The target is the phosphate-specific transport system accessory protein PhoU, from Pseudomonadota.

Target sequence: MNQADKPRVHISAQFNTELEGVRNDLMTMGGLVESQIEHAIEAALDGDSLRAEMAIELDVEVNDLERSIDEQCTRILVLRQPAAGDLRLVLATIKVTNDLERIGDEAVKIGRQAIELAEGGALESASARVRDLAGAVNSILKDSLDSFARLEVSDAATIILRDDDIDEAYTAAKKWLTGEIQAHPETLEASLAYLGILKSLERVGDHAANIAEQVIFLTRGVDVRHLDTLAVRDLVS

Starting nanobody, numbered sequentially along the chain: QLQLVESGGGLVQAGGSMRLSCAASRNIANLVMGWHRQAPGKQRELVAKILGSRTRYADSVKGRFTISRDNTKNTVYLQMNSLKVEDTAVYYCAALDFLLGIYYWGQGTQVTVSS

Folding the sequences together gives this model.
């Protein structure tokens, strides 16, 4: 078997076109989800209910693309019966699409909390912590999507490690907010909204890490064919 | 700034066909593109929209109208078949730049379906 040709050999030009279409739709969905998060966070930080409503409205487009990608992937599996690397690509695409849809759900939750903050009042120190965590989460999400687009394993491994830092930052922010509620009980409603936003951001980070794991799944399967048994055990270990 | 210019409207007999075009002043690949229409005395309504490979249609036009796009020409099309008198309206091209959260509208083109 020629290693250079086997994982990329497709039955027809139409099959290649179908795979490229799915990939392009996935990248479009990624951009939509990134925009949802950005709008939702900016709404929470600026008290802008109209931006929160944009984040919520965009979820319709995200869900429509998710359904379209699922339908395209299912059709490919049924009609083309792809093998090896192409099968892993389709399976990874389905899983990444699911993670993106879940990130969209979290963006909607953040948008709803932002509307509550716009009506009930903001807390500057809590806003600063949301801004910091959102910055890290936006960065990891963008990098995970770029890593998937380029199939870069080293980038994906780094992203998974960075998610640990996000989890620690979330834990610290939660602890601080709990102390704020204890010291200033009159801030309870605003503080609960910020806690919800912080939890949703942590969940976005988790989903970004899941996307990075799919890059490793997809690339490791391809790379294993080039490595002997001892090298494979070292890579997996 | 995004500019949208519609063309292709006019008078057509019921049962006939017509193709509307919307030329955009810049790249449309990352825009939600669509067509809306407003009949006399009615509110503007969505006719069709497209993002990526996904299209969505109003129930009243499903099976008769087809939205498509050519990203290399920054153009969106609405192919309207089996036209009915009820399709008489001003048709507007619309774009949502979801990165900026901004809607853009064309000037509209009149479609009149005569019996």
């Amino acid at each position: 078997m020629n290693q250079a040709d086997k994982p990329r050999v497709h039955i027809s030009a139409q099959f290649n076109t179908e795979l490229e279409g799915v990939r392009n739709d996935l990248m479009t969905m990624g951009g939509l989800v990134e925009s949802q998060i950005e709008h939702a966070i900016e709404a929470a930080l600026d008290g802008d209910s109209l931006r929160a409503e944009m984040a919520i409205e965009l979820d319709v487009e995200v869900n429509d693309l998710e359904r379209s990608i699922d339908e395209q992937c299912t059709r490919i599996l049924v009609l083309r019966q792809p093998a090896a690397g192409d099968l892993r690509l389709v399976l990874a695409t389905i899983k990444v699409t699911n993670d993106l849809e879940r990130i969209g759900d979290e963006a909607v939750k953040i948008g709803r909390q932002a509307i509550e903050l716009a009506e009930g009042g903001a807390l500057e120190s809590a806003s600063a912590r949301v801004r910091d965590l959102a910055g890290a989460v936006n960065s990891i999400l963008k990098d995970s999507l770029d890593s998937f687009a380029r199939l870069e394993v080293s980038d994906a491994a780094t992203i998974i490690l960075r998610d640990d830092d996000i989890d620690e930052a979330y834990t610290a922010a939660k602890k601080w907010l709990t102390g704020e509620i204890q010291a200033h009980p009159e801030t309870l409603e605003a503080s609960l909204a910020y806690l919800g936003i912080l939890k949703s951001l942590e969940r976005v980070g988790d989903h970004a890490a899941n996307i990075a794991e799919q890059v490793i799944f997809l690339t490791r399967g391809v790379d294993v064919r080039h490595l002997d048994t001892l090298a494979v055990r070292d890579l997996v270990s | 700034q995004l500019q949208l210019v519609e063309s292709g409207g006019g008078l057509v007999q019921a049962g006939g066909s017509m193709r509307l075009s919307c030329a955009a002043s810049r790249n449309i690949a990352n825009l939600v593109m669509g067509w809306h229409r407003q009949a006399p005395g009615k509110q503007r309504e969505l006719v069709a929209k497209i993002l990526g490979s996904r299209t969505r249609y109003a129930d009243s036009v499903k099976g008769r109208f087809t939205i498509s796009r050519d990203n290399t020409k920054n153009t969106v099309y609405l192919q309207m078949n089996s036209l009915k008198v009820e399709d008489t309206a001003v048709y507007y091209c619309a774009a949502l730049d979801f990165l900026l959260g901004i809607y853009y509208w064309g000037q509209g083109t009149q479609v009149t379906v005569s019996s």

All structures and outcomes here come from computation, and none is measured in an assay.

## Step 1: L99H

What L99H does is strengthen predicted binding, and the variant becomes the running best. In the binder's CDR3, Leu99 only grazes the target's Gly31, Ser35 and His39, and histidine stays in light contact with the last two. A more polar side chain may suit this lightly engaged position, but the contacts do not explain the gain.

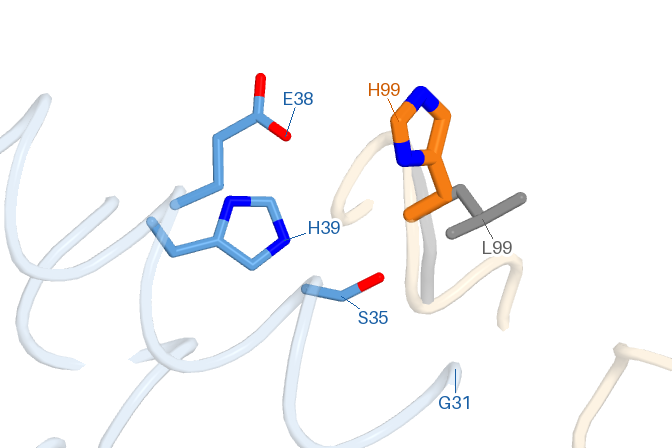
L99H beside target Gly31, Ser35, Glu38 and His39, with the old side chain gray, the new one orange and target residues blue. Only one of the repeated predictions is pictured each time, with dashes for its possible hydrogen bonds; only those that persist from model to model count as bonds in the text.

## Step 2: L51V and R54L

Once the binder acquires L51V and R54L in CDR2, the complex is expected to be more stable, and both are carried forward. Leu51 rests against the target's Thr28, Leu32 and Leu65, which the shorter valine only brushes. Arg54 lies on target Asp64 and Ser68, near the positive charge of Arg67, whereas leucine meets Asp64 and Leu65.

Elsewhere, binder Lys49 gains packing against target Glu61, and binder Phe98 against target Gly31. Relief of charge repulsion is a plausible contribution, although neither substitution can be credited alone.

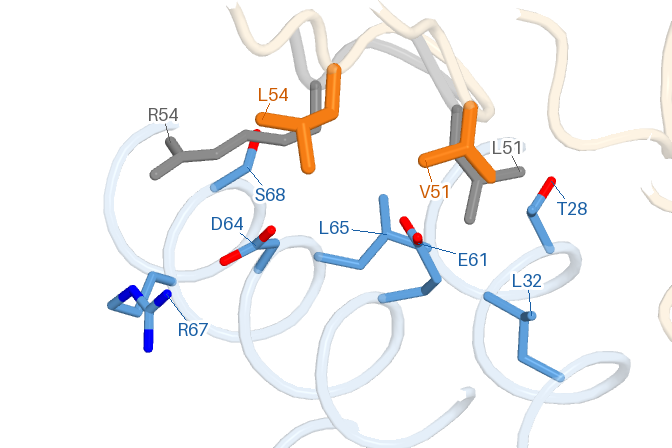
L51V and R54L with target Thr28, Leu32, Asp64, Leu65, Arg67 and Ser68.

## Step 3: S53H

Relative to the running best, S53H is predicted to disfavor complex formation, and it is set aside. Ser53 in CDR2 holds the target's Asp25 through hydrogen bonds, including a backbone bond. Histidine preserves this bonding and adds packing against target Gly21 and Asp25. No lost contact accounts for the decline, so the ring may simply be harder to accommodate.

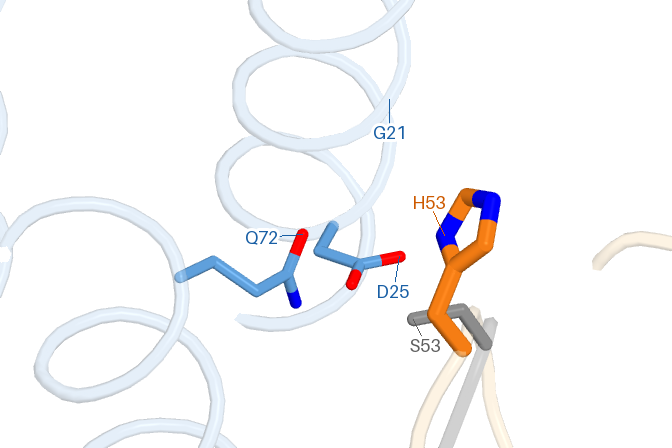
S53H with target Gly21, Asp25 and Gln72.

## Step 4: G101S

With G101S, modelled binding is far looser than in the running best, so glycine stays. Gly101 in CDR3 makes only glancing contact with the target's His39 and Met54, and the serine variant cannot be placed reliably on the target. Glycine permits backbone conformations and close approaches that other residues resist, and the loop may depend on one of these.

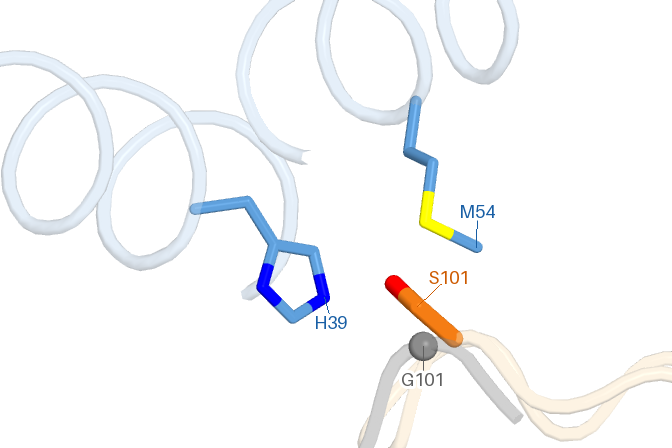
G101S with target His39 and Met54.

## Step 5: V51I and F98Q

For V51I with F98Q, predicted affinity falls sharply, and neither is kept. Phe98 in CDR3 lies across the target's Gly31, Leu32 and Leu58, a nonpolar patch well suited to an aromatic ring. Glutamine retains the backbone hydrogen bond to target His39 but sets a polar amide against Leu32, Ser35 and Leu58.

Binder Ile51 presses on target Glu61, which valine only skims, and binder Tyr103 loses its hydrogen bond to target Glu57. Poorer hydrophobic matching is a reasonable suspect, but the two substitutions are not separated.

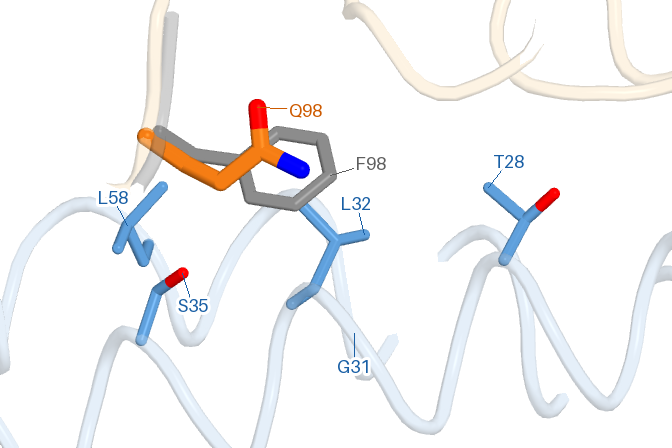
F98Q with target Thr28, Gly31, Leu32, Ser35 and Leu58.

## Step 6: L54A

The effect of L54A is a large boost in predicted binding, making this variant the running best. Alanine contacts the same target residues as leucine, Asp64 and Leu65, and the binder's Val51 now settles against Leu65 too. The smaller side chain may let CDR2 seat more snugly on the helix. Trimming one residue can thus improve the packing of another.

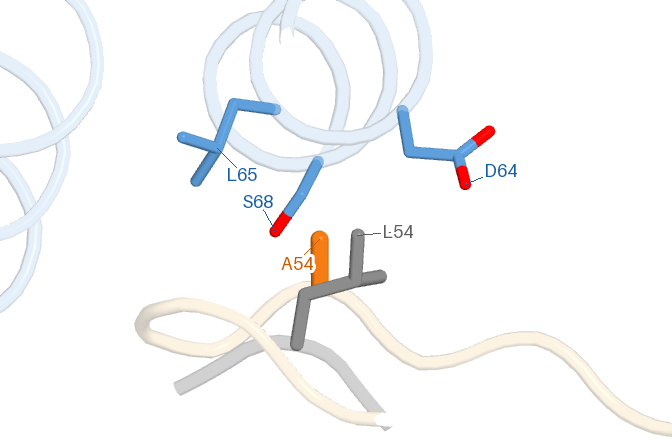
L54A with target Asp64, Leu65 and Ser68.

## Step 7: R56K

If the binder takes on R56K, the computed complex is less stable, so arginine remains. At this CDR2 position both residues form a salt bridge with the target's Asp64 and lie near the like charge of its Arg67. The contacts do not distinguish them, though arginine's broad guanidinium group may engage the carboxylate with better geometry than lysine's amine.

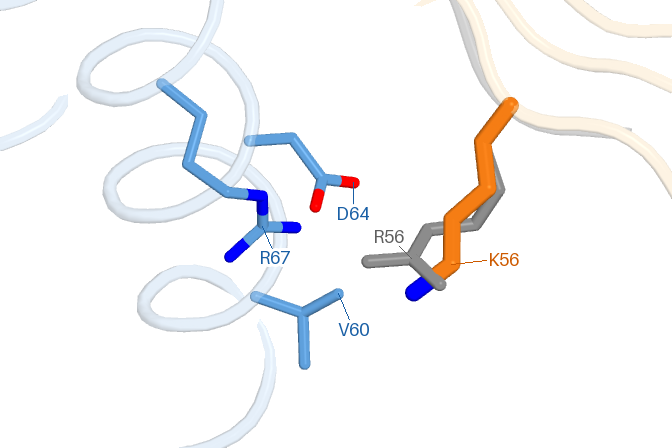
R56K with target Val60, Asp64 and Arg67.

## Step 8: A54R

Compared with the running best, A54R strongly disfavors the modelled complex, and alanine is retained. Arginine gains a salt bridge to the target's Glu71, and binder Ser53 gains a hydrogen bond to target Gln72. However, arginine trades packing on target Leu65 for Ser68 and again approaches Arg67, while binder Lys49 loses its packing against target Glu61. Repulsion and poorer seating appear to outweigh the added polar bonds.

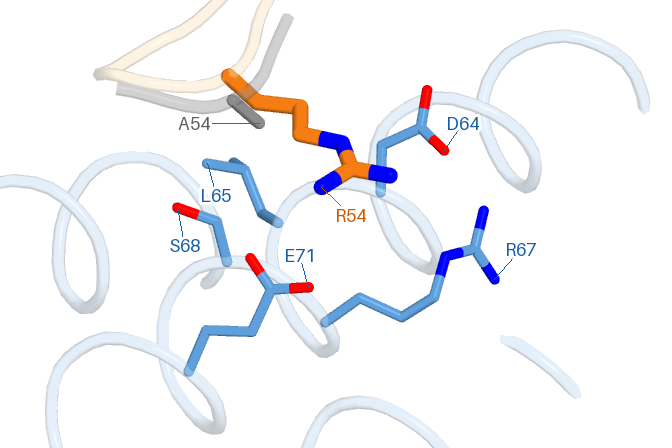
A54R with target Asp64, Leu65, Arg67, Ser68 and Glu71.

## Step 9: G52I and G101Q

Together, G52I and G101Q give much looser predicted binding, and both are dropped. In the running best, Gly52 of CDR2 lies lightly against the target's Asp25, Thr28 and Leu65, and Gly101 against its His39 and Met54. The variant docks differently, with Ile52 on target Val153 and Ala157 and Gln101 just reaching target Glu213. The shift suggests that the original arrangement cannot accept one or both new side chains.

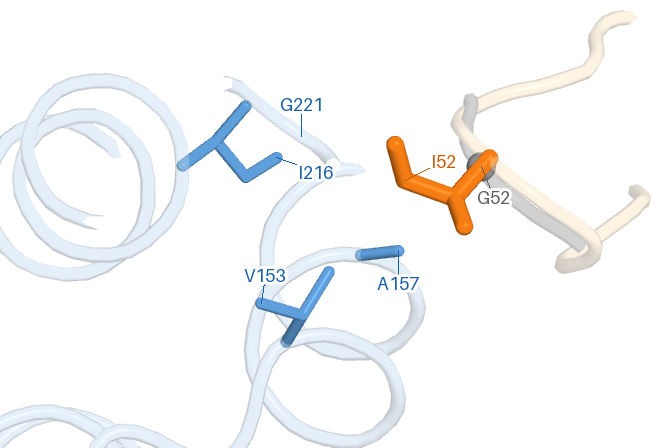
G52I with target Val153, Ala157, Ile216 and Gly221, the old binder superimposed on the variant's pose.

## Step 10: S53Y

Under S53Y, computed affinity goes down, and the running best stands. Tyrosine leans on the target's Gly21 and Asp25 and keeps the backbone hydrogen bond to Asp25, but loses serine's side-chain bond. That loss is unlikely to be the whole explanation, since histidine keeps the bond and also fares worse. Added bulk is what the two have in common.

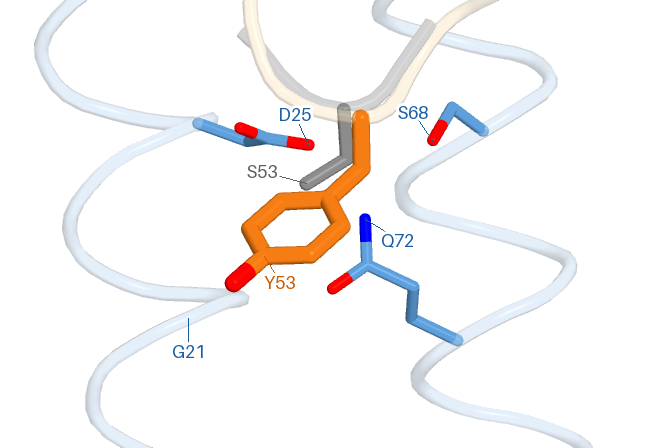
S53Y with target Gly21, Asp25, Ser68 and Gln72.

## Step 11: V32I

In essence, V32I leaves predicted binding as it was, and it is not adopted. Valine and isoleucine at this CDR1 position both rest against the target's Glu61. Binder Val51 gains packing with target Glu61, and binder Arg56 with target Val60, without evident benefit. The site seems to have room for the extra carbon but no need of it.

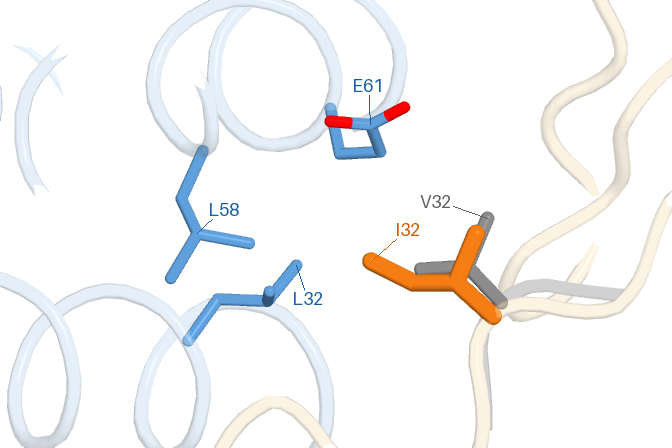
V32I with target Leu32, Leu58 and Glu61.

## Step 12: G101D

When the binder acquires G101D, the complex is expected to be less stable, so Gly101 is kept. Aspartate sits against the target's Met54, while the binder's Leu96, also in CDR3, loses its own hold on that residue. Exchanging a hydrophobic partner for a charged one probably suits methionine poorly. Charge cannot explain the greater setback with neutral serine, which points to a preference for glycine itself.

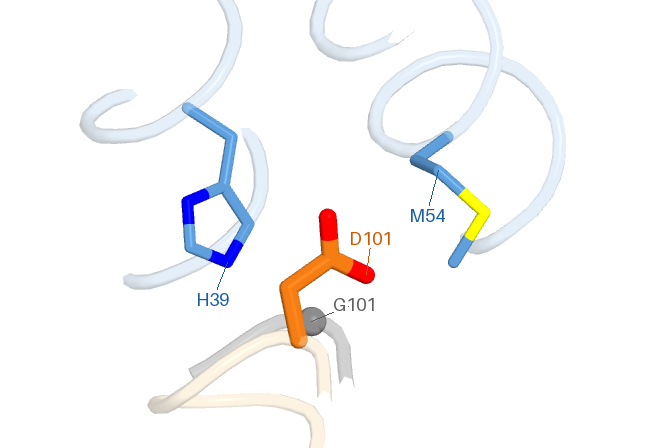
G101D with target His39 and Met54.

## Step 13: F98W

Relative to the running best, F98W leaves modelled complex formation about the same, and phenylalanine stays. Tryptophan maintains contact with the target's Leu32 and Leu58 and the backbone hydrogen bond to its His39, while covering Thr28 in place of Gly31. Either aromatic ring appears able to serve this nonpolar patch, with no advantage to the larger one.

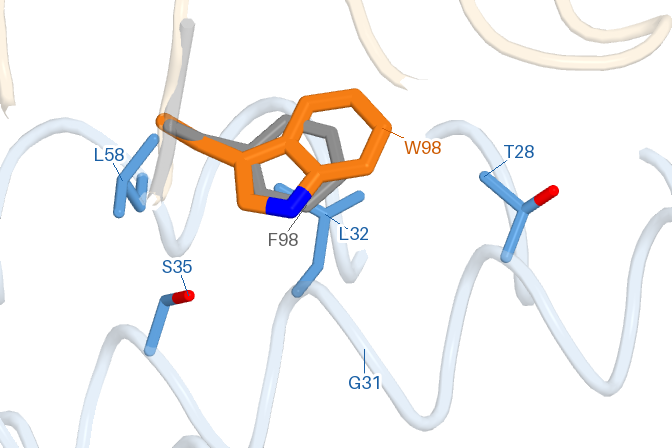
F98W with target Thr28, Gly31, Leu32, Ser35 and Leu58.

## Step 14: R56Q and F98R

The pair R56Q and F98R is predicted to bind far more loosely than the running best and is discarded. No dependable binding geometry emerges, so only the old contacts can be interpreted. Glutamine removes the charge that pairs with the target's Asp64, and arginine puts a charge where the ring covers target Gly31, Leu32 and Leu58. Either could be costly, and their shares are unknown.

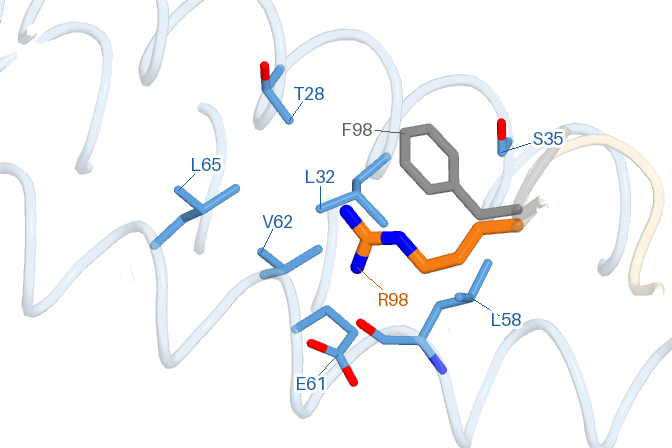
F98R with target Thr28, Leu32, Leu58, Glu61 and Leu65, the variant superimposed on the earlier design's pose.

## Step 15: S53D

With S53D, expected affinity declines, and serine remains. Aspartate keeps the backbone hydrogen bond to the target's Asp25 and lies against that residue, but replaces a hydrogen-bonding hydroxyl with a second negative charge. Repulsion plausibly adds to the difficulty of fitting a larger residue here, already suggested by histidine and tyrosine.

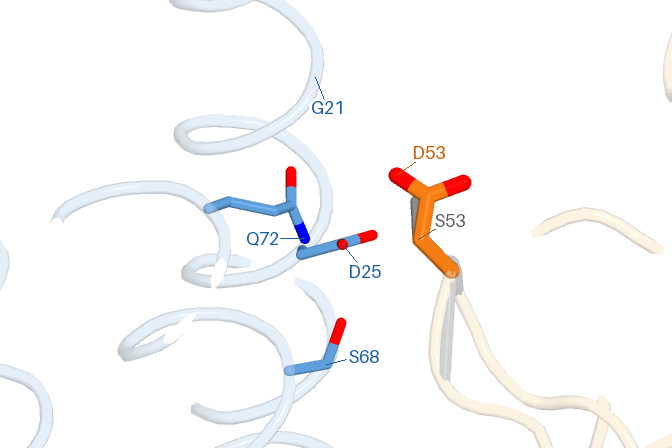
S53D with target Gly21, Asp25, Ser68 and Gln72.

## Step 16: G52I

What G52I does alone is greatly reduce predicted binding, so it is not carried forward. Glycine skims the target's Asp25, Thr28 and Leu65, whereas the isoleucine variant has no well-defined placement. A branched side chain may crowd the target or distort the CDR2 turn. This substitution is enough for a large loss like that in step 9, although that does not show G101Q to be harmless.

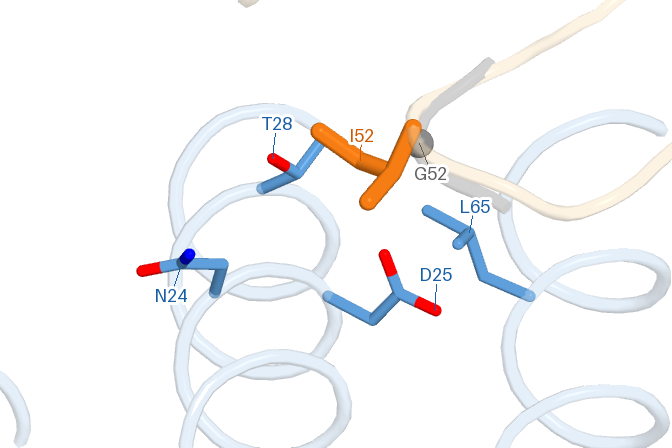
G52I with target Asn24, Asp25, Thr28 and Leu65, the variant superimposed on the earlier design's pose.

## Step 17: Y103K

Given Y103K, the computed complex is about as stable as before, and the running best is unchanged. Tyr103 in CDR3 forms a hydrogen bond with the target's Glu57 in the starting design, but by now it only brushes target Met54 and Glu57. Lysine does the same and forms no salt bridge, suggesting that a nearby opposite charge offers little unless it is engaged.

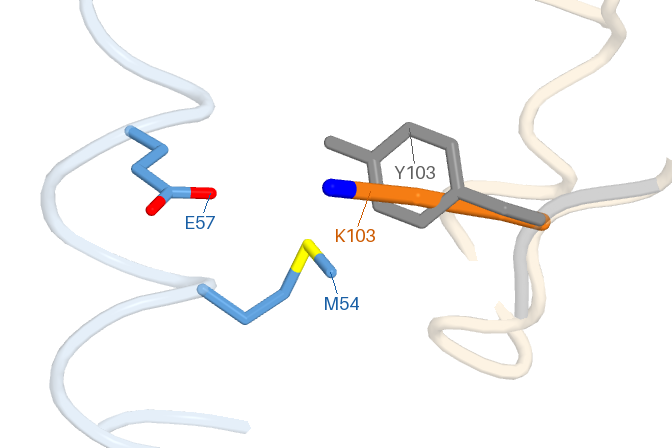
Y103K with target Met54 and Glu57.

## The overall best and the target's preferences

The best design of the series is that of step 6. It carries L51V, R54A and L99H relative to the start, is predicted to bind far better, and has a confidently modelled interface.

Final sequence: QLQLVESGGGLVQAGGSMRLSCAASRNIANLVMGWHRQAPGKQRELVAKIVGSATRYADSVKGRFTISRDNTKNTVYLQMNSLKVEDTAVYYCAALDFHLGIYYWGQGTQVTVSS

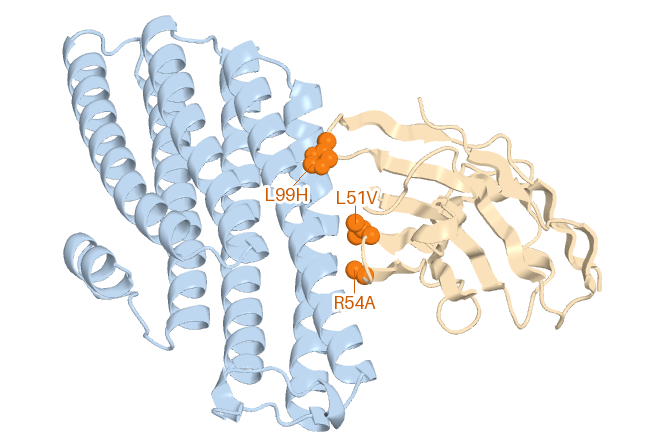
The whole final complex, with the target pale blue, the binder pale orange and the side chains that differ from the start as orange spheres.

On this helical face of PhoU, the predictions favor a binder that pairs with the acidic residues and covers the nonpolar patches beside them. Binder Lys49 and Arg56 form salt bridges with target Glu61 and Asp64 respectively, with arginine preferred to lysine at 56, and the small hydroxyl side chain of binder Ser53 bonds to target Asp25. An aromatic residue at binder position 98, phenylalanine or tryptophan, covers target Leu32 and Leu58, with a backbone hydrogen bond to His39.

Aliphatic side chains complete the fit: binder Leu96 meets target Met54, valine or isoleucine at binder position 32 meets target Glu61, and binder Val51 and Ala54 meet target Leu65. Along the binder, alanine is strongly favored over leucine or arginine at 54, histidine is preferred to leucine at 99, and position 103 accepts tyrosine or lysine.

The predictions argue against replacing the binder's Gly52 or Gly101, placing bulky or acidic residues at 53, or putting a long, positive side chain at 54 beside the target's Arg67. Polar or charged residues at binder position 98 also look unfavorable, although that evidence comes only from paired substitutions.